Substitutions in a nanobody against the antitoxin RelB

Our target is the bacterial addiction module antitoxin RelB: MEKIVSNIEYLESVVEGDLPGISHTEQINIRNAIEKKLQTNPIEFGKPLQYSLKGCRRLRVGKYRVIYKIEGKTVLVIKIGHRDDVYE

Our starting binder is a nanobody, numbered sequentially along its chain: QLQLVESGGGLVQAGGSLRLSCTASGRAAVMGWFRQGPGKEREFVARIGWSRGRTYYADSVKGRFTISRDNAKNTLYLQMNSLKSEDTAVYYCAAALRYGLGFPPKYASWGKGTRVTVSS

Structure prediction before any mutation:
């Protein structure tokens, strides 16, 4: 089985909008999960989404959700938020 | 690739003011200014984000320079006040659409620069 190595990129709204509202400890947990799971296997670890988020995938990290797209070898993170805020 | 075109450079006396502009061919998430003085490496001057307009400045220009952007016109500005001879440089506009791992802006587009000369 070939190893997938994805580049991780973030929208500005994630870095400047979503992350400042999340505690430092949880930001570390989220970053580690992205690196461990999405950098190597973004298809297996994430769940496809529907409706307004069709074409995106979701990774769970505790109470938080990471919404992302796969663009070739790049994983683009488009939203990070609390589970209650992300599903709509 | 975004095209970036700087303008507003010129000769100005120390203590004077100058306003630089940079027009982008499309929307950029982060825009910034860098400069390269004679015999020096290119250095960061200032940057501004899209969503919240958060600004960051090099220590050497804080309180003297103000970065701003007009998102409707895809235009970036640098208001430079209290100019010093040390501010003499070619000023470059740069743009990033995304951040990389560890959250630095990935500056992928650069202008050709506009020259600023501060005479004593």
């Amino acid at each position: 089985m070939e190893k997938i190595v994805s580049n991780i990129e973030y929208l500005e709204s994630v870095v400047e909008g979503d992350l400042p509202g999340i505690s430092h400890t949880e930001q570390i947990n989220i970053r580690n999960a992205i690196e461990k799971k999405l950098q190597t296997n973004p298809i297996e670890f994430g769940k496809p989404l529907q409706y307004s988020l069709k074409g995106c995938r979701r990774l769970r990290v505790g109470k938080y959700r990471v919404i992302y797209k796969i663009e070739g070898k790049t994983v683009l993170v488009i939203k990070i938020g609390h589970r209650d805020d992300v599903y709509e | 690739q975004l095209q970036l075109v700087e303008s507003g450079g010129g000769l100005v006396q120390a203590g004077g003011s100058l306003r630089l502009s940079c027009t982008a061919s499309g929307r950029a998430a982060v825009m910034g200014w860098f400069r390269q003085g004679p015999g020096k490496e290119r250095e960061f001057v200032a940057r501004i984000g899209w969503s919240r307009g958060r600004t960051y400045y090099a220590d050497s220009v804080k309180g003297r320079f103000t970065i701003s952007r007009d998102n409707a016109k895809n235009t970036l500005y640098l208001q430079m006040n209290s100019l010093k001879s040390e501010d003499t440089a070619v000023y470059y506009c740069a743009a990033a659409l995304r951040y990389g791992l560890g959250f630095p802006p990935k500056y992928a587009s650069w202008g050709k620069g506009t020259r600023v000369t501060v005479s004593s």

Nothing here is measured in an experiment, and both the structures and the effects on binding are computational predictions.

We begin with V30T, whose predicted effect on binding is strongly positive. Binder V30 only grazes target E12, and the similarly sized but polar threonine grazes E12 and E16. Nearby, binder S51 now rests against target E16 and binder R52 against target E16 and G17, while binder A29 leaves target E12. The benefit may therefore be indirect, through how the neighbouring loop sits. This variant becomes the parent sequence, the one we build on and compare against.

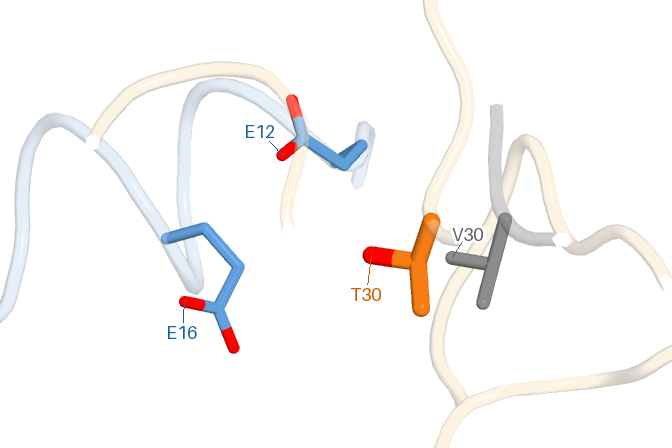
Here is V30T beside target E12 and E16, with the old side chain gray, the new one orange and target residues blue. Only one of the repeated predictions is pictured each time, with dashes for its possible hydrogen bonds; only those that persist from model to model count as bonds in the text.

The S51E change is predicted to hurt binding badly. Glutamate keeps the backbone hydrogen bond to target E12 and lies against S13 and E16, but serine's additional hydrogen bond to E12 is gone. Binder Y56 and L97 also lose hydrogen bonds to the target. A longer, negative side chain probably fits poorly beside two target glutamates, so we keep serine.

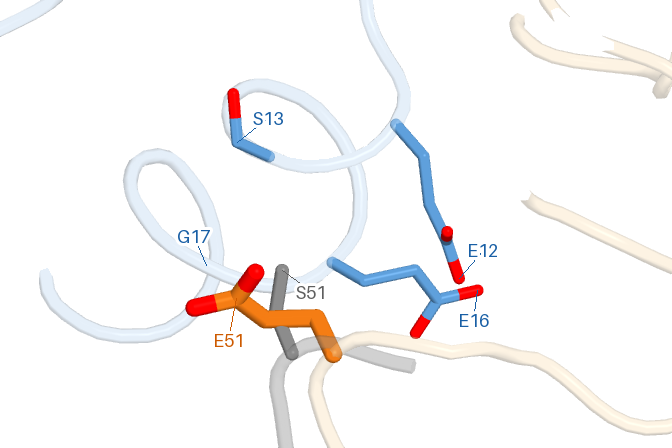
S51E is shown with target E12, S13, E16 and G17.

For Y99L+L101E, the predicted outcome is a large loss of affinity. Leucine at 99 keeps the backbone pairing with target Y10 but gives up tyrosine's packing and hydrogen bond with target E16. Binder L101 lies against target I8 and E35, and glutamate there gains a hydrogen bond to target Q39 while bringing its negative charge close to E35. Either substitution could be responsible, and neither is kept.

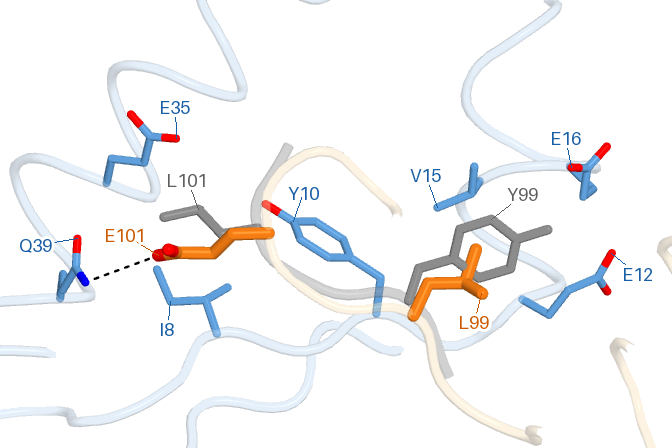
Y99L+L101E is shown with target I8, Y10, E12, V15, E16, E35 and Q39.

The modelled effect of R98K on binding is strongly negative. Binder R98 forms salt bridges with target E9 and E71 and packs against E9 and L76. With lysine, the binder cannot be placed reliably. Positive charge alone seems insufficient, perhaps because arginine's longer reach and broad guanidinium group let it engage both glutamates. Arginine stays.

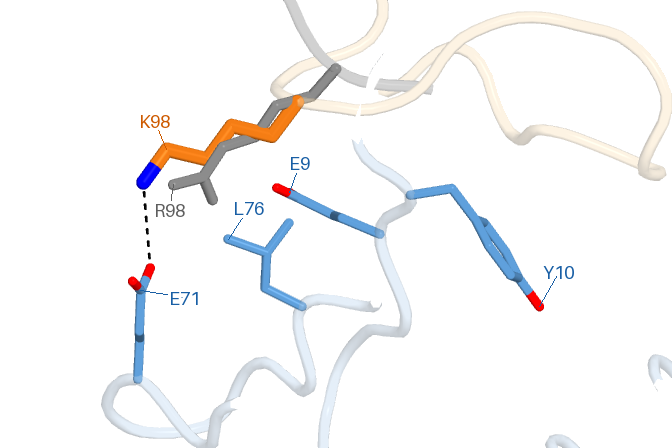
R98K is shown with target E9, Y10, E71 and L76.

The G49Q+R52W change is expected to hurt binding greatly. In the parent sequence, G49 just brushes target E12 and E16, while R52 hydrogen-bonds to the backbone of target E16 and G17 and leans on P20. The variant has no dependable binding arrangement, so we can only suspect crowding at 49 or the loss of arginine's hydrogen bonds. We set it aside.

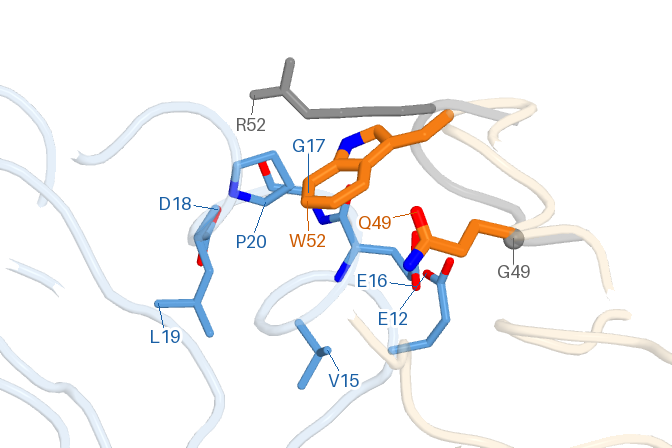
G49Q+R52W is laid onto the earlier design's pose, with target E12 and V15 through P20.

For L97E+G100V, we have a large predicted loss of affinity. Position 97 keeps its backbone pairing with target E12, and valine at 100 only skims target N7, I8 and E9. But binder Y99 loses its hydrogen bond to target E16, and binder L101 shifts from target I8 and E35 to Y10. Replacing a flexible glycine may reshape this loop, though the added negative charge could also matter. The parent sequence stands.

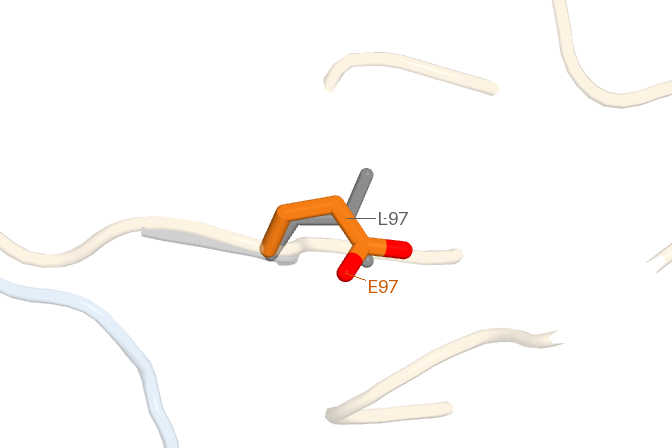
L97E is shown with no target residue close enough to be drawn.

The computed effect of W50K on binding is roughly neutral. Both residues hydrogen-bond to target E12 through their backbone, which may explain why such different side chains fare alike. Binder A29 regains contact with target E12, but with no clear advantage we retain tryptophan.

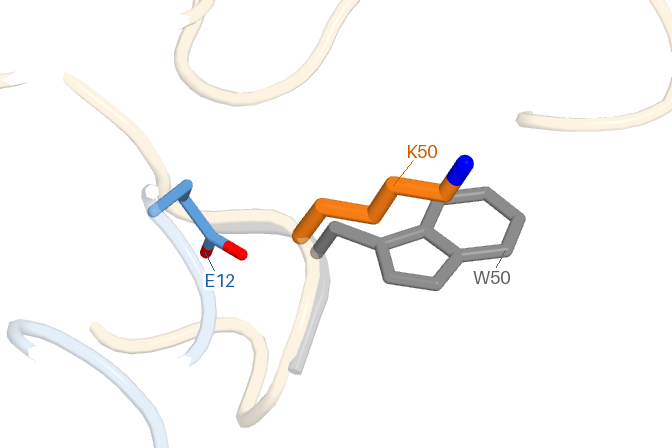
W50K is shown with target E12.

The Y56V+G100M change hurts predicted binding severely. Valine removes the hydrogen bond from binder Y56 to target E16, and methionine makes only glancing contact with target N7 through Y10. Binder L101 again leaves target I8 and E35, now for Y10 and R31, and binder F103 loses target Y10. This echoes the previous glycine replacement, although the pair does not separate the two causes. We discard this variant.

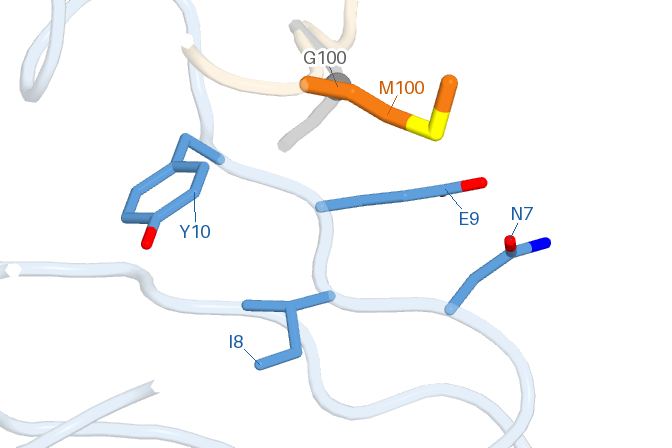
G100M is shown with target N7, I8, E9 and Y10.

For R98M+F103I, the prediction is a large loss of affinity. Methionine cannot form arginine's salt bridges to target E9 and E71, and isoleucine lacks the flat ring that binder F103 sets against target Y10, V15, L19 and R31. The modelled complex is too uncertain to read new contacts from. Given R98K, losing arginine might be enough, and we keep neither substitution.

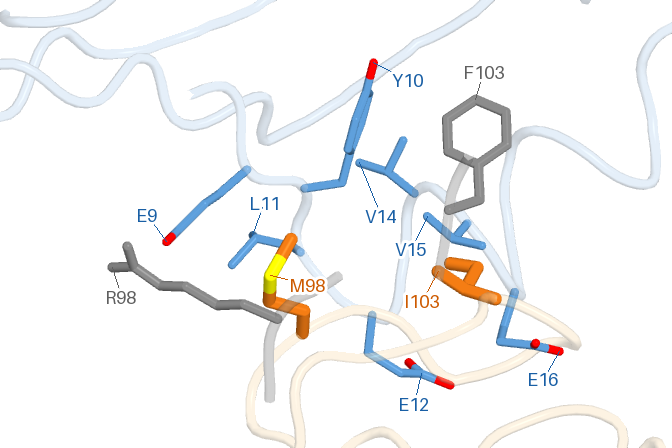
R98M+F103I is laid onto the earlier design's pose, with target E9 through E12 and V14 through E16.

The expected effect of L97E+Y99L on binding is strongly negative. Both backbone pairings, with target E12 and Y10, survive, but leucine again loses tyrosine's packing and hydrogen bond with target E16. That loss, or another negative charge near an acidic surface, could explain the result. The parent sequence is unchanged.

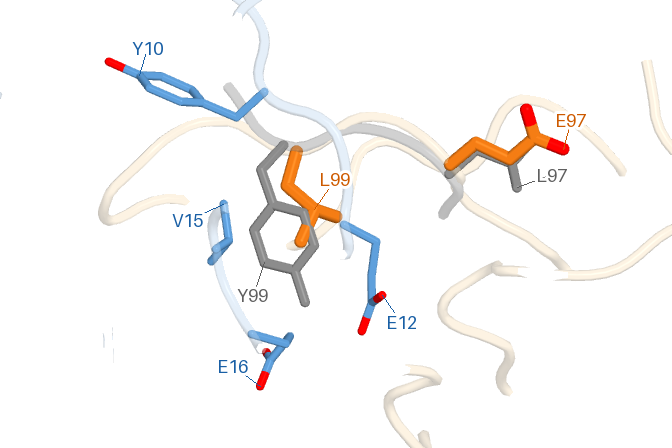
L97E+Y99L is shown with target Y10, E12, V15 and E16.

The S51R+F103V change is computed to hurt binding badly. No trustworthy placement of the binder emerges. Arginine complements the target's charge but may be too bulky where serine hydrogen-bonds to target E12, and valine offers much less surface than phenylalanine to target Y10, V15 and L19. We cannot divide the blame, and we drop both.

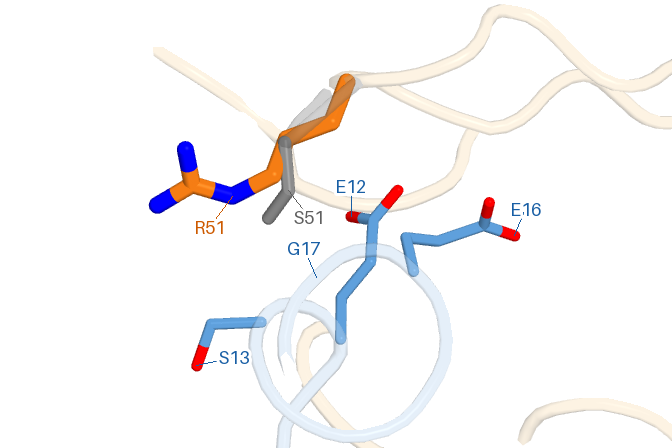
S51R is shown with target E12, S13, E16 and G17.

For Y99W, the predicted outcome is a large loss of affinity. Tryptophan preserves the backbone pairing with target Y10 and the packing against E12, V15 and E16, but not the hydrogen bond to E16. As a single substitution, it shows that this position matters in its own right. Leucine loses the same bond, which points to tyrosine's hydroxyl as the likely key. Tyrosine stays.

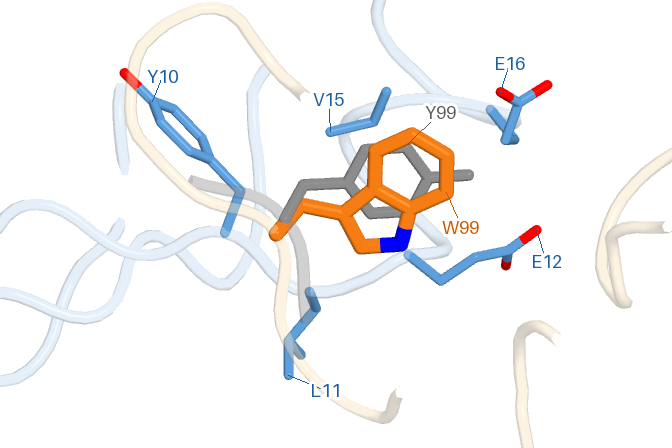
Y99W is shown with target Y10, L11, E12, V15 and E16.

The modelled effect of W50M+G100I on binding is strongly negative. In the parent sequence, W50 bonds to target E12 through its backbone and G100 lightly meets target I8 and Y10. The variant gives no reliable complex to inspect. Since position 50 tolerates lysine, suspicion falls on the branched residue replacing glycine, though that is an inference. We keep neither.

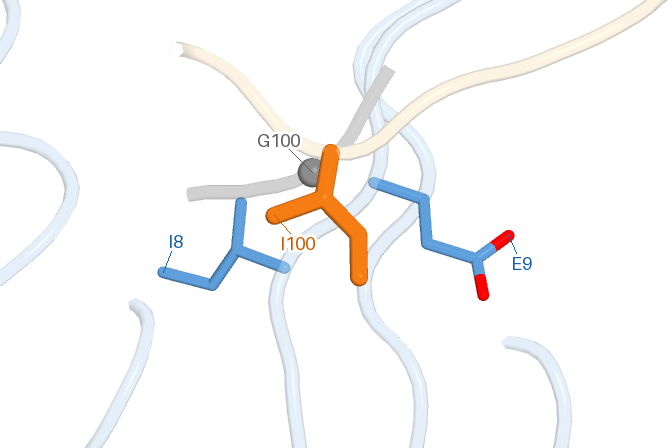
G100I is shown with target I8 and E9.

The Y56V+F103Y change is predicted to help binding. Valine gives up the hydrogen bond to target E16, while tyrosine at 103 keeps a ring against target Y10, V15 and L19 but no longer packs against R31. These contacts do not explain the gain, and neither substitution is tested alone. Still, Y56V is tolerated here, making G100M the likelier culprit in their earlier pairing. Both Y56V and F103Y join V30T in the parent sequence.

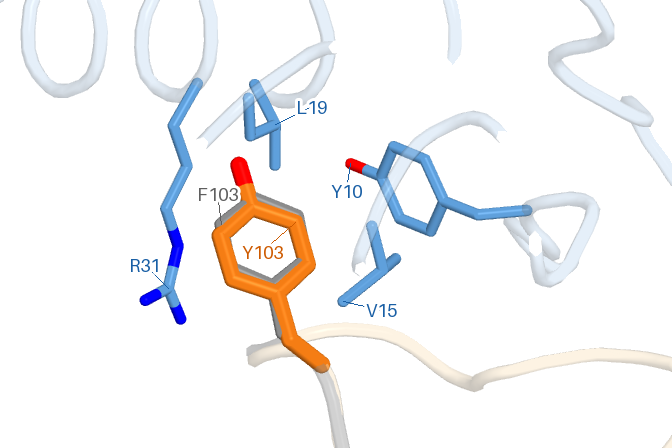
F103Y is shown with target Y10, V15, L19 and R31.

For Y99G+Y103L, the computed outcome is a large loss of affinity. The pair removes both rings that meet target V15, along with the hydroxyl that bonds to target E16, and the binder's position becomes uncertain. Glycine and leucine probably cover too little of this surface, so both tyrosines stay.

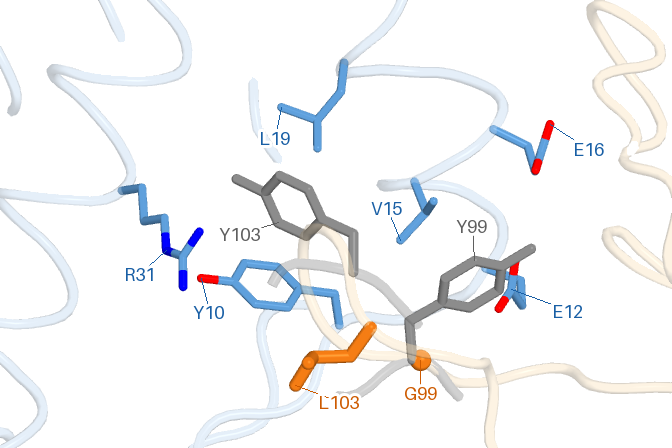
Y99G+Y103L is shown with target Y10, E12, V15, E16, L19 and R31.

The predicted effect of S51G on binding is negative. Serine hydrogen-bonds to target E12 and rests against E16, whereas glycine holds no consistent contact, and binder R52 also stops packing against target E16. Together with S51E, this suggests that the site suits a small hydrogen-bond donor. We retain serine.

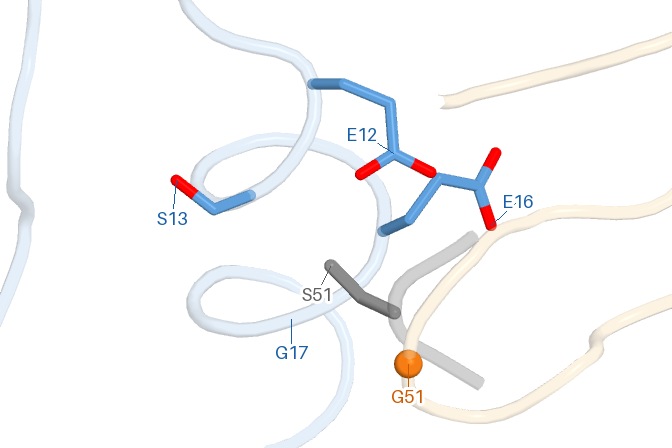
S51G is shown with target E12, S13, E16 and G17.

The best design overall carries V30T+Y56V+F103Y. It is predicted to bind far better than the start, and its interface is modelled with confidence.

Its sequence is: QLQLVESGGGLVQAGGSLRLSCTASGRAATMGWFRQGPGKEREFVARIGWSRGRTVYADSVKGRFTISRDNAKNTLYLQMNSLKSEDTAVYYCAAALRYGLGYPPKYASWGKGTRVTVSS

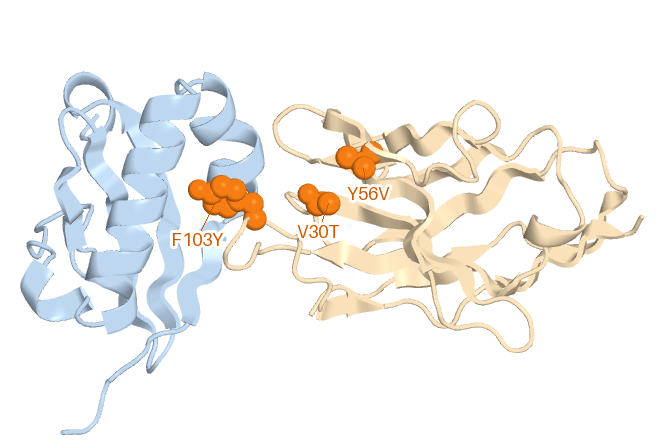
The whole final complex has the target in pale blue and the binder in pale orange, with side chains that differ from the start as orange spheres.

So what does this target want from a binder? The predictions favor well-placed partners for its glutamates: arginine at 98 for target E9 and E71, tyrosine at 99 for target E16, and serine at 51 for target E12. Single substitutions support all three, as well as threonine at 30. Binder R52 holds the target's backbone, and binder R54 and K106 add salt bridges to target E16 and E9, though their individual worth is untested.

The predictions also favor backbone pairing of binder L97 and Y99 with target E12 and Y10. On the weaker evidence of paired substitutions, they favor glycine at 100, leucine at 101 against target I8 and E35, and an aromatic ring at 103 over target Y10, V15 and L19, best seen as tyrosine together with valine at 56. Binder position 50, which bonds through its backbone, appears more forgiving. What the predictions suggest avoiding is new negative charge near the target's glutamates, bulk at 51 or 100, smaller aliphatic residues in place of the rings at 99 and 103, and even conservative swaps at 98 and 99.